# Antibody mutations at the surface of a CdiI immunity protein

Target, a CdiI immunity protein domain-containing protein from Roseospira: MAAFPHLDQLFGGYLHQDFDAVHGSFEEAVADFARTDPSRVEPLRQEMTRFLAHYGADADAEYTRRYGGDIALAAPDETAAALFGEIDALLVAAR

Starting antibody Fv: VH: QVQLQQSGAELVRPGTSVKISCKASGYTFTSYFIGWVKQRPGHGLEWIGDIVPSSGNTNYNEKFKGKATLTADTSSSTAYMQLSSLTSEDSAVYFCATGDYDGDYWGQGTTLTVSS VL: DIQMTQSSSSFSVSLGDRTTITCKASEDIFSNVAWFQQKPGNAPRLLISGASILQTGVPSRFSGSGSGKDYTLSITSLQTEDVATYYCQQDLTLTLTFGGGTKLEIK

Computed backbone of the complex, before any changes:
Amino acid sequence: MAAFPHLDQLFGGYLHQDFDAVHGSFEEAVADFARTDPSRVEPLRQEMTRFLAHYGADADAEYTRRYGGDIALAAPDETAAALFGEIDALLVAAR
Amino acid sequence: QVQLQQSGAELVRPGTSVKISCKASGYTFTSYFIGWVKQRPGHGLEWIGDIVPSSGNTNYNEKFKGKATLTADTSSSTAYMQLSSLTSEDSAVYFCATGDYDGDYWGQGTTLTVSS
Amino acid sequence: DIQMTQSSSSFSVSLGDRTTITCKASEDIFSNVAWFQQKPGNAPRLLISGASILQTGVPSRFSGSGSGKDYTLSITSLQTEDVATYYCQQDLTLTLTFGGGTKLEIK
């Protein structure tokens, strides 16, 4: 029911806890996701929009439950929406 | 061992209401939404709506607005669907479901028969 | 709402054959497709998410593909336990919609 498979691929394969060692930076990890298979960029972008719309006020909690083990929302003003906005901008730039 | 246990079959008269329960166990109830699906014999699957148990936030299929009301009780880990103003068109099997990236989990189904 | 059309309501296949089941969306859905299997008397079971991502415990003879509006579920080397009804679902939008289902029978 709650399927976000491209988010799962991004965080499971690219933004995992060792992403610095493998990709060099957060920005390069996102760029490598996009370069490896460009066809998954648009599905990922749609999933980020759907995730935020579906969970509304619960989005930060759900993000933390699914992905917080690898990329935590560390500061009080960090939100899933802000992080997904950064990822979206990087995906567009990596085209 | 995630389990969704639904309430039993219902035989009811037209014009009445019914409330179907879906009790969750084996996972953190507030971490996943609960979806509801209708299946009429020979008519396939229809999504009714879903609920985020922690906030009570709901999304409904427009076809079921005014027919279905979704609620959740976090203290009992139970989701509910109330169906109102019942007609023969409401006779179906109703499923609750939840899931994550690792799989989906479904209740066993609740058969509703609306008989004149 | 996005409509999902499965053009075949049922068909028969021989054991061991390759079978494809198709699903067409009314607009682009960017691989936001799930495939479900349902056997009589049981709840549906998720097989494929994200158009092509096989769920844990699903036999590798199942696969999914497609893009845009057109998506397929493939079963290679059909087994007797694959007799079921198969549904596609789009999950791009908050109003989830299913295809009408395709019943698979062994001839």

The site combines the target's N-terminal loop, Met1 to Phe4, with helical surfaces bearing Pro5 to Gln9, Glu42 to Tyr55, and Asp58 to Arg66. Binder residues carry H: (heavy) or L: (light), and target residues have no prefix. Numbering is sequential along each chain, rather than by an antibody scheme.

All structures here are models, and all binding effects are predicted from them rather than measured.

## 1. H:Phe33→Met / L:Ser49→Tyr / L:Ile53→His

Compared with the starting design, these mutations are computed to be unfavorable. Originally, H:Phe33 rests on Ala2, His54 and Tyr55, L:Ile53 meets Pro5 and Gln9, and L:Ser49 grazes Pro5. The variant has no reliable pose, but flexible methionine and polar histidine may fit these patches less well.

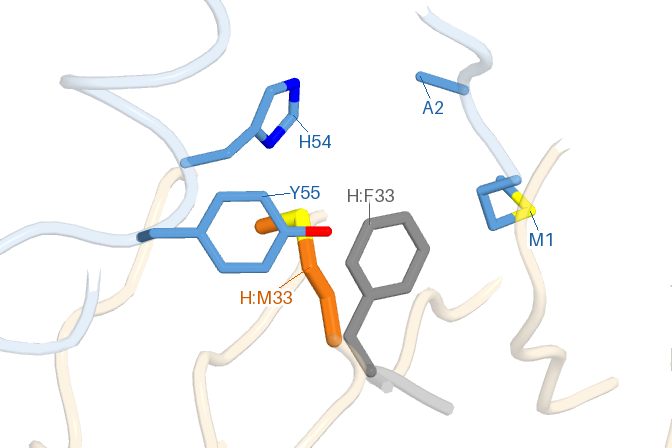
H:Phe33→Met beside Ala2, His54 and Tyr55, with the old side chain gray, the new one orange and target residues blue. Dashes in these pictures mark polar contacts in a single prediction; the discussion ignores those that don't recur across predictions.

## 2. H:Val52→Lys / H:Ser55→His

This pair is also computed to be unfavorable. H:Val52 lies against Tyr55 and Asp58, and H:Ser55 hydrogen-bonds to Asp58. Lysine might seem a natural partner for that carboxylate, but no dependable pose emerges, perhaps because both replacements need more room.

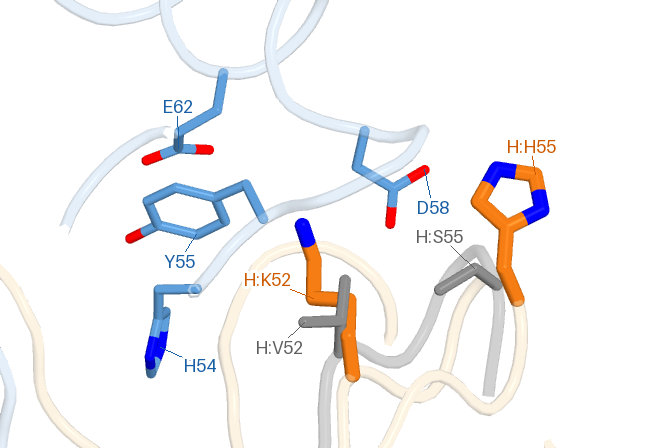
H:Val52→Lys / H:Ser55→His near Tyr55 and Asp58.

## 3. H:Ser55→Leu / L:Phe30→Trp / L:Ser49→Asn / L:Leu96→Phe

The computed effect is unfavorable, and the pose is uncertain. Leucine cannot make the H:Ser55 hydrogen bond to Asp58. The other mutations enlarge L:Phe30, which covers Glu42, Pro43 and Gln46, and two residues that merely brush Pro5 and Met1.

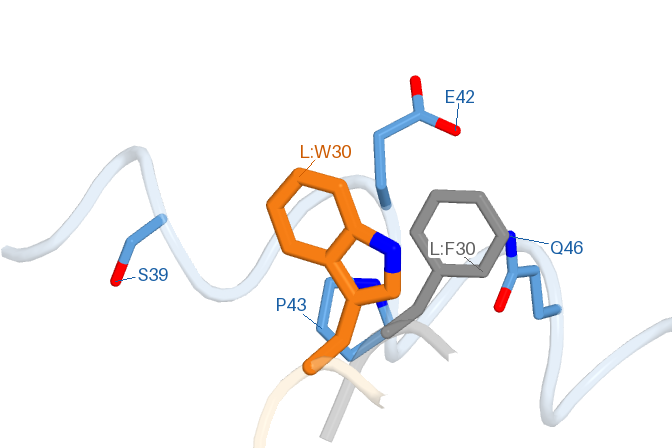
L:Phe30→Trp near Glu42, Pro43 and Gln46.

## 4. H:Val52→Ile / H:Ser54→Arg / H:Tyr101→Phe

Together, these are computed to be unfavorable. H:Ser54 loses the hydroxyl that bonds to Asp58, H:Val52 grows beside it, and H:Tyr101, which leans on Asp8, loses its polar tip. Without a trustworthy pose, we can only suspect that arginine's charge does not repay these changes.

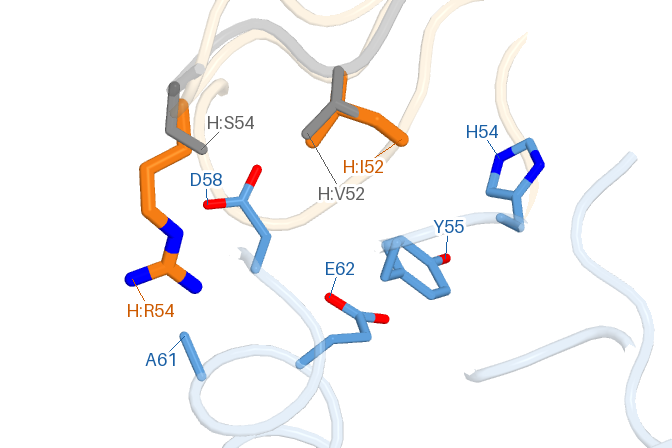
H:Val52→Ile / H:Ser54→Arg laid onto the earlier pose, near Tyr55 and Asp58.

## 5. H:Gly99→Pro / L:Leu92→Phe

The computed result is unfavorable, with no clear placement of the antibody. H:Gly99 has no lasting target contact, but proline could constrain its CDR-H3 loop. A rigid ring may also fit Gln46 less well than L:Leu92 does.

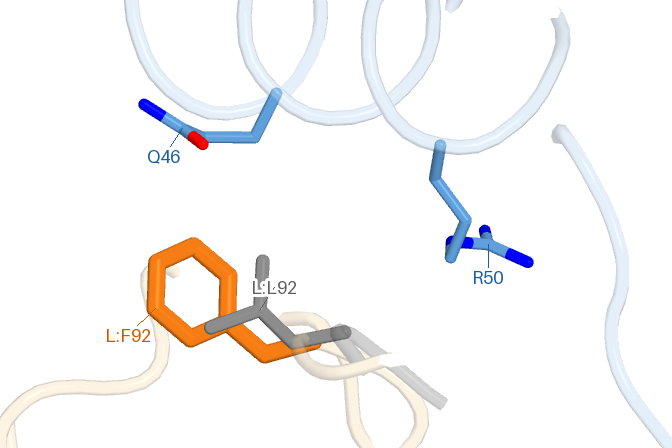
L:Leu92→Phe beside Gln46 and Arg50.

## 6. L:Phe30→Tyr / L:Asn32→Leu / L:Ile53→Phe

This combination is computed to be strongly favorable and is carried forward as the best design so far. Where asparagine only skimmed the helix, L:Leu32 packs against Gln46 and Glu47. L:Phe53 keeps Pro5 and Gln9 and adds His6. L:Tyr30 retains Glu42 and Gln46 but releases Pro43, and H:Asn57 loses its bond to the His54 backbone.

Fuller packing plausibly explains the gain, since even polar side chains offer carbon surfaces to cover. No single mutation can be credited.

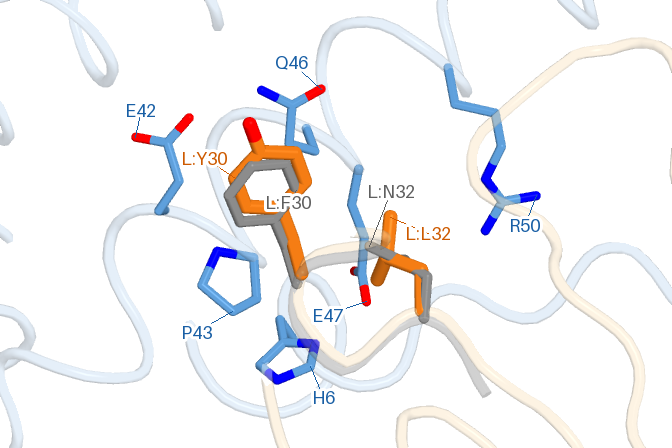
L:Phe30→Tyr / L:Asn32→Leu beside Glu42, Gln46 and Glu47.

## 7. H:Phe33→Ile / L:Ser49→Gln / L:Phe53→Asn

Against design 6, the computed effect is strongly unfavorable, and no convincing pose remains. Two rings disappear: H:Phe33 from Met1, Ala2 and Tyr55, and L:Phe53 from Pro5, His6 and Gln9. Small, polar asparagine probably covers the latter patch poorly.

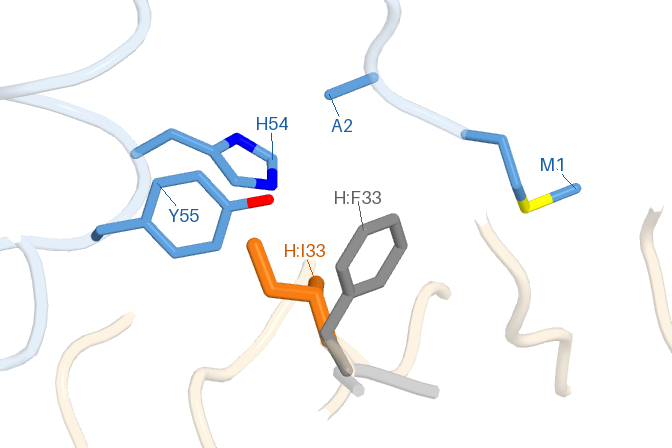
H:Phe33→Ile near Met1, Ala2 and Tyr55.

## 8. H:Thr98→Glu / L:Ser49→Thr

These mutations are computed to be favorable, giving a new best design so far. Serine only brushed Ala3 and Pro5, whereas L:Thr49, one methyl group larger, settles against Ala3. H:Ala97 also packs on Met1. Neither residue at H:98 holds a steady target contact, so the contacts reveal no role for glutamate.

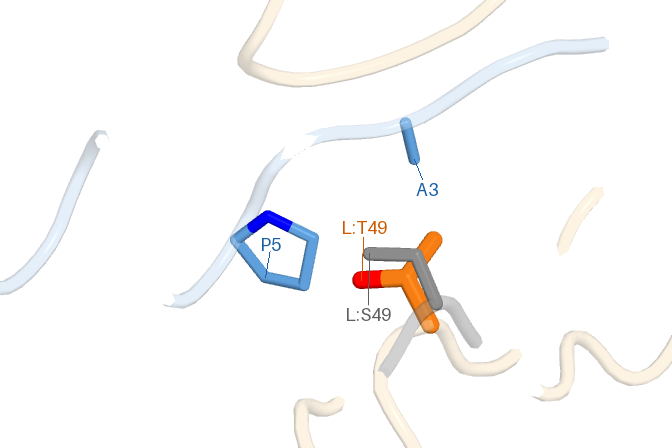
L:Ser49→Thr beside Ala3 and Pro5.

## 9. H:Ser31→Arg / H:Tyr32→Met / H:Asp50→Arg / L:Leu32→Phe

Relative to design 8, this set is computed to be highly unfavorable, with an unresolved pose. H:Ser31 bonds to Arg65 through its backbone and H:Tyr32 through its side chain. Methionine cannot replace that hydroxyl, and arginine at H:31 may repel Arg65. The set also reverses a charge near His54 and enlarges the residue against Gln46 and Glu47.

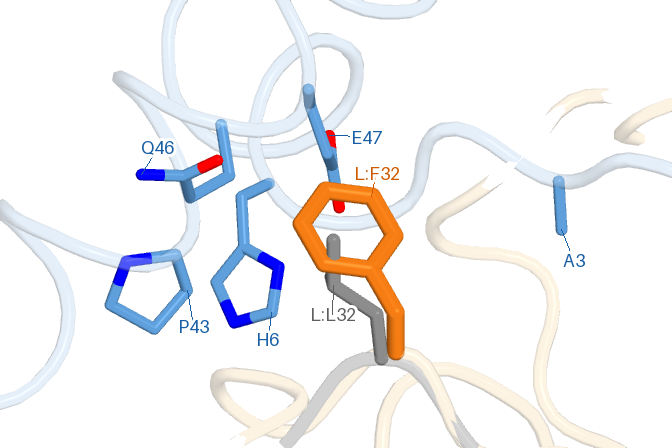
L:Leu32→Phe laid onto the earlier pose, near Gln46 and Glu47.

## 10. L:Thr49→Ile / L:Leu94→Phe

The pair is computed to be strongly unfavorable. L:Ile49 reaches Pro5 as well as Ala3, and L:Phe94 keeps leucine's partners, Ala53 and His54. However, L:Asp91 loses a hydrogen bond to the Ala3 backbone. The added bulk may displace that polar contact, at a cost the extra packing cannot offset.

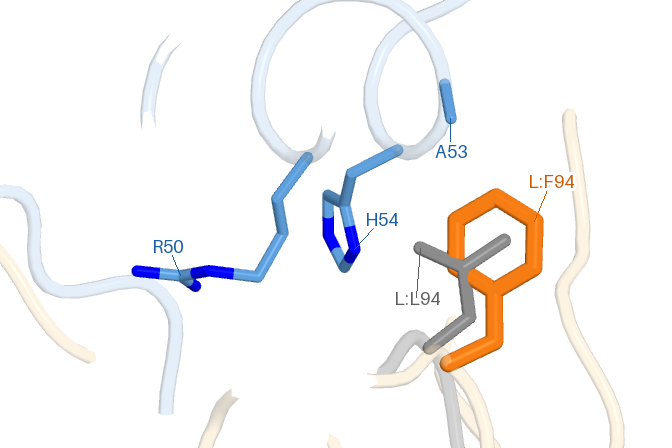
L:Leu94→Phe beside Ala53 and His54.

## 11. H:Asp50→Asn / L:Tyr30→Leu / L:Thr93→Ile / L:Leu94→Phe

Here the computed effect is very unfavorable, and the antibody binds in a different modelled pose. L:Leu30 meets the target's Thr49 instead of Glu42 and Gln46. L:Phe94 leaves Ala53 and touches Ala2, Phe4, Arg50 and His54. The light contacts of H:50 with His54 and L:93 with Arg50 fade. The new packing apparently fails to replace the old fit.

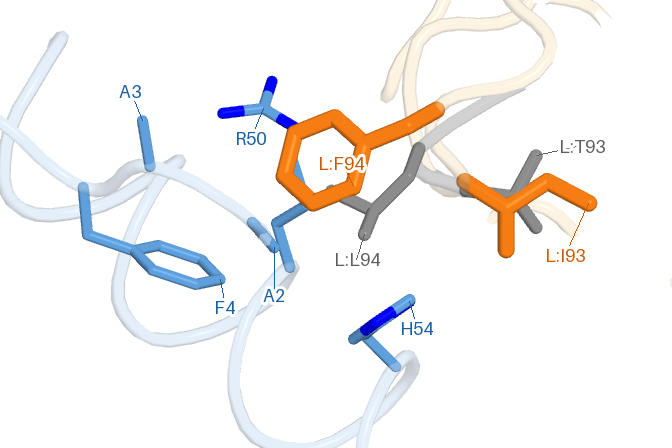
L:Leu94→Phe / L:Thr93→Ile near Phe4, Arg50 and His54, with the old binder laid onto the new pose.

## 12. H:Asn57→Tyr / H:Asn59→Thr / L:Asp91→Gln

On balance, the mutations are computed to be unfavorable. H:Tyr57 turns a glancing contact with Tyr55 into packing. L:Gln91 keeps the bonds to Ala3 and Arg50, adds one to the Met1 backbone, and touches Ala2. But H:Thr59 loses asparagine's bond to the His54 backbone, and H:Val37 leaves Met1. These losses may outweigh the additions.

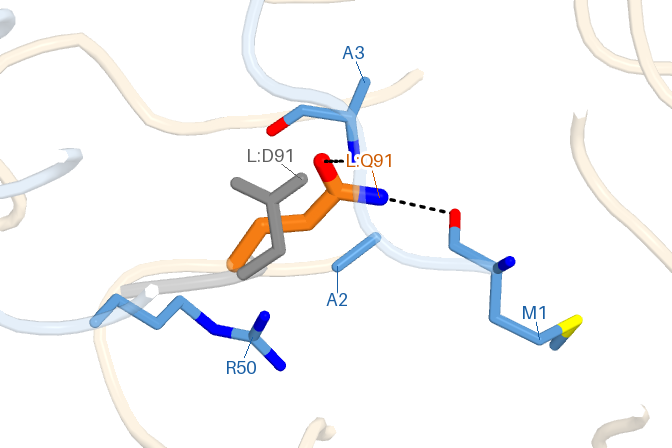
L:Asp91→Gln among Met1, Ala2, Ala3 and Arg50.

## 13. H:Ser55→Thr / H:Tyr101→His / L:Asp91→Met

A large unfavorable effect is computed. H:Thr55 preserves the bond to Asp58 and adds packing, but H:His101 loses tyrosine's contact with Asp8. L:Met91 keeps its backbone bond to Arg50 while trading the Ala3 hydrogen bond for packing, and H:Val37 again leaves Met1. A looser hold on the target's N-terminal region is a likely cause.

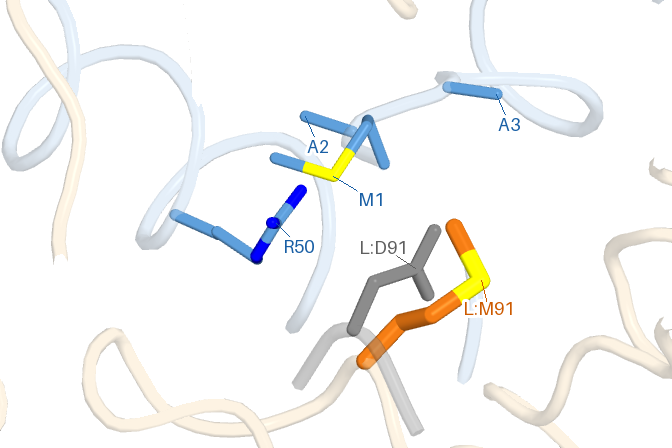
L:Asp91→Met near Ala3 and Arg50.

## 14. L:Tyr30→Phe / L:Leu32→Asn / L:Thr49→Ser / L:Phe53→Ile

These reversions are computed to be strongly unfavorable and leave the pose in doubt. They restore the starting light chain, removing the side chains that improved packing on Ala3, His6, Gln46 and Glu47. H:Glu98 remains, so it is evidently not enough alone.

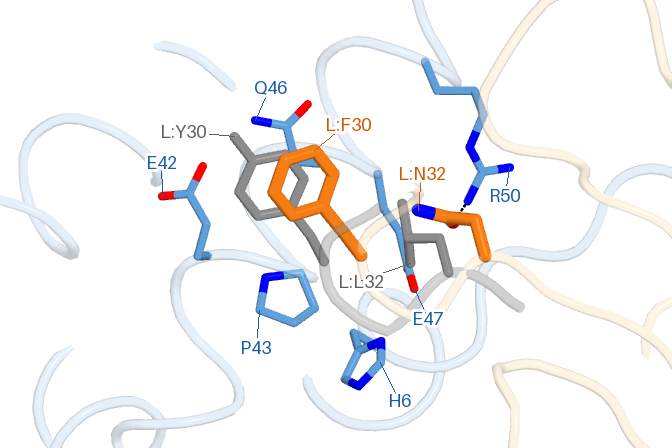
L:Tyr30→Phe / L:Leu32→Asn near Glu42, Gln46 and Glu47.

## 15. H:Phe33→Leu / H:Val52→Asn / H:Tyr101→Thr / H:Gly103→Glu

This set is computed to be favorable and replaces design 8 as the best design so far. Tyrosine only leaned on Asp8, but H:Thr101 hydrogen-bonds to it and to the Phe4 backbone, while packing on Ala3 and Pro5. H:Asn52 exchanges valine's contact with Tyr55 for a bond to Asp58. H:Leu33 keeps Tyr55 and shifts from Met1 and Ala2 to His54, which now bonds to H:Asp50. H:Glu103, like glycine, has no steady contact.

H:Val37 and H:Ala97 stop packing on Met1, and L:Tyr30 on Glu42. Well-placed polar groups probably more than compensate, though the mutations are not tested separately.

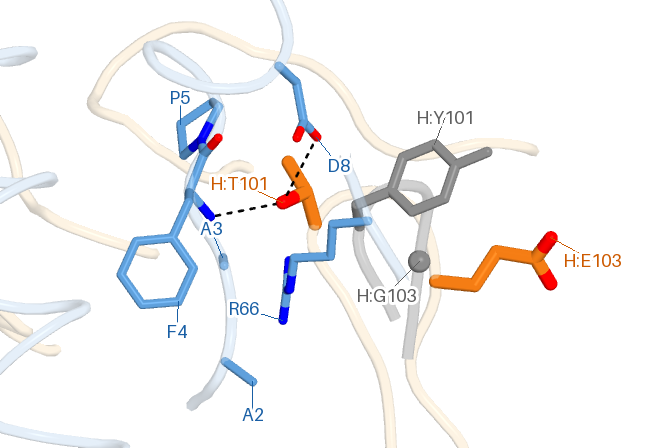
H:Tyr101→Thr / H:Gly103→Glu with Ala3, Phe4, Pro5 and Asp8.

## 16. H:Leu33→Tyr / H:Asp50→Asn / H:Ala97→Phe

Compared with design 15, the computed outcome is strongly unfavorable, and no pose is credible. Neutralizing H:Asp50 may weaken its bond to His54. The new rings could crowd His54 and Tyr55 at H:33, and Met1 at H:97.

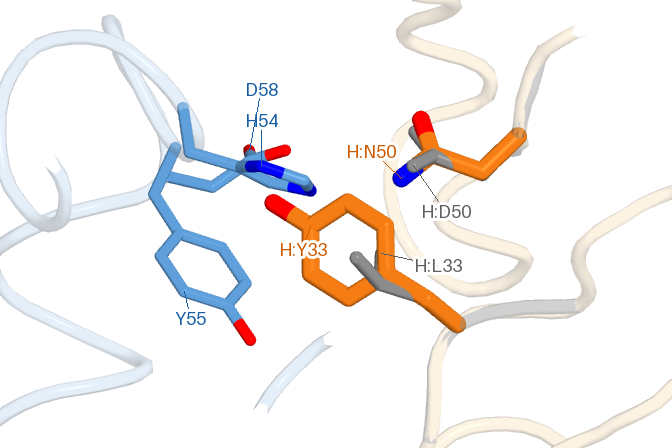
H:Leu33→Tyr / H:Asp50→Asn laid onto the earlier pose, near His54 and Tyr55.

## 17. L:Leu32→Ser / L:Thr49→Tyr

This pair is computed to be highly unfavorable. The pose is unreliable, but serine is probably too short to cover Gln46 and Glu47 as leucine does, and tyrosine may be too large for threonine's place against Ala3.

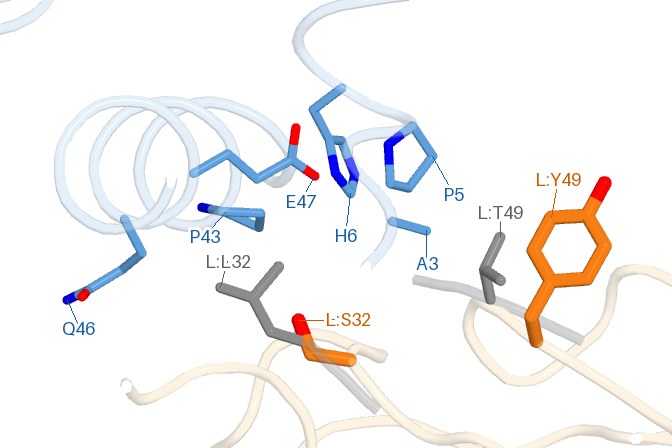
L:Leu32→Ser / L:Thr49→Tyr near Ala3, Gln46 and Glu47.

## What the target asks of a binder

Design 15 is the best overall. It combines the mutations of designs 6, 8 and 15, has a confidently modelled interface, and is predicted to bind far better than the start.

Final sequence: VH: QVQLQQSGAELVRPGTSVKISCKASGYTFTSYLIGWVKQRPGHGLEWIGDINPSSGNTNYNEKFKGKATLTADTSSSTAYMQLSSLTSEDSAVYFCAEGDTDEDYWGQGTTLTVSS VL: DIQMTQSSSSFSVSLGDRTTITCKASEDIYSLVAWFQQKPGNAPRLLITGASFLQTGVPSRFSGSGSGKDYTLSITSLQTEDVATYYCQQDLTLTLTFGGGTKLEIK

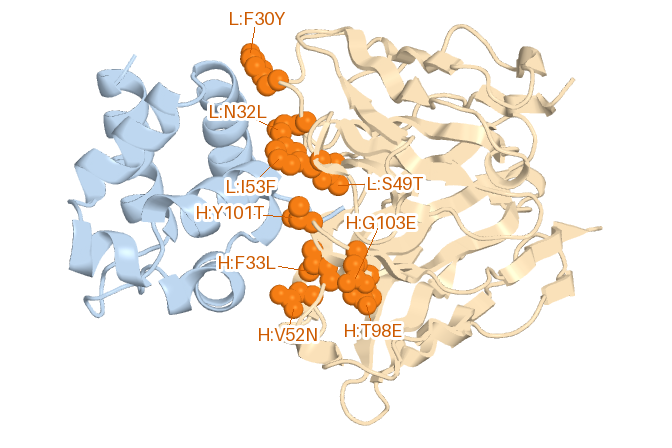
The final complex, with the target pale blue, the binder pale orange and mutated side chains as orange spheres.

The predictions favor closely fitted packing from the light chain: leucine at L:32 and L:92 with tyrosine at L:30 around Gln46, phenylalanine at L:53 over Pro5, His6 and Gln9, and small threonine at L:49 against Ala3. Leucines at L:94 and H:33 cover the stretch from Ala53 to Tyr55, while H:Trp106 and L:Leu96 meet Met1.

At the target's acids, they favor compact, neutral hydrogen-bond donors: H:Thr101 for Asp8, and H:Asn52, H:Ser55 and H:Asn57 for Asp58. His54 takes bonds from H:Asp50 and H:Asn59. The backbones of L:Asp91 and L:Thr93 hold Arg50, and that of H:Ser31 holds Arg65.

They disfavor designs with long basic residues near Asp58 or Arg65, side chains larger than threonine at L:49, phenylalanine at L:94, small polar residues at L:32 or L:53, or packing gained at the cost of bonds to the target's backbone. Because the mutations come in groups, these preferences are inferences from combinations.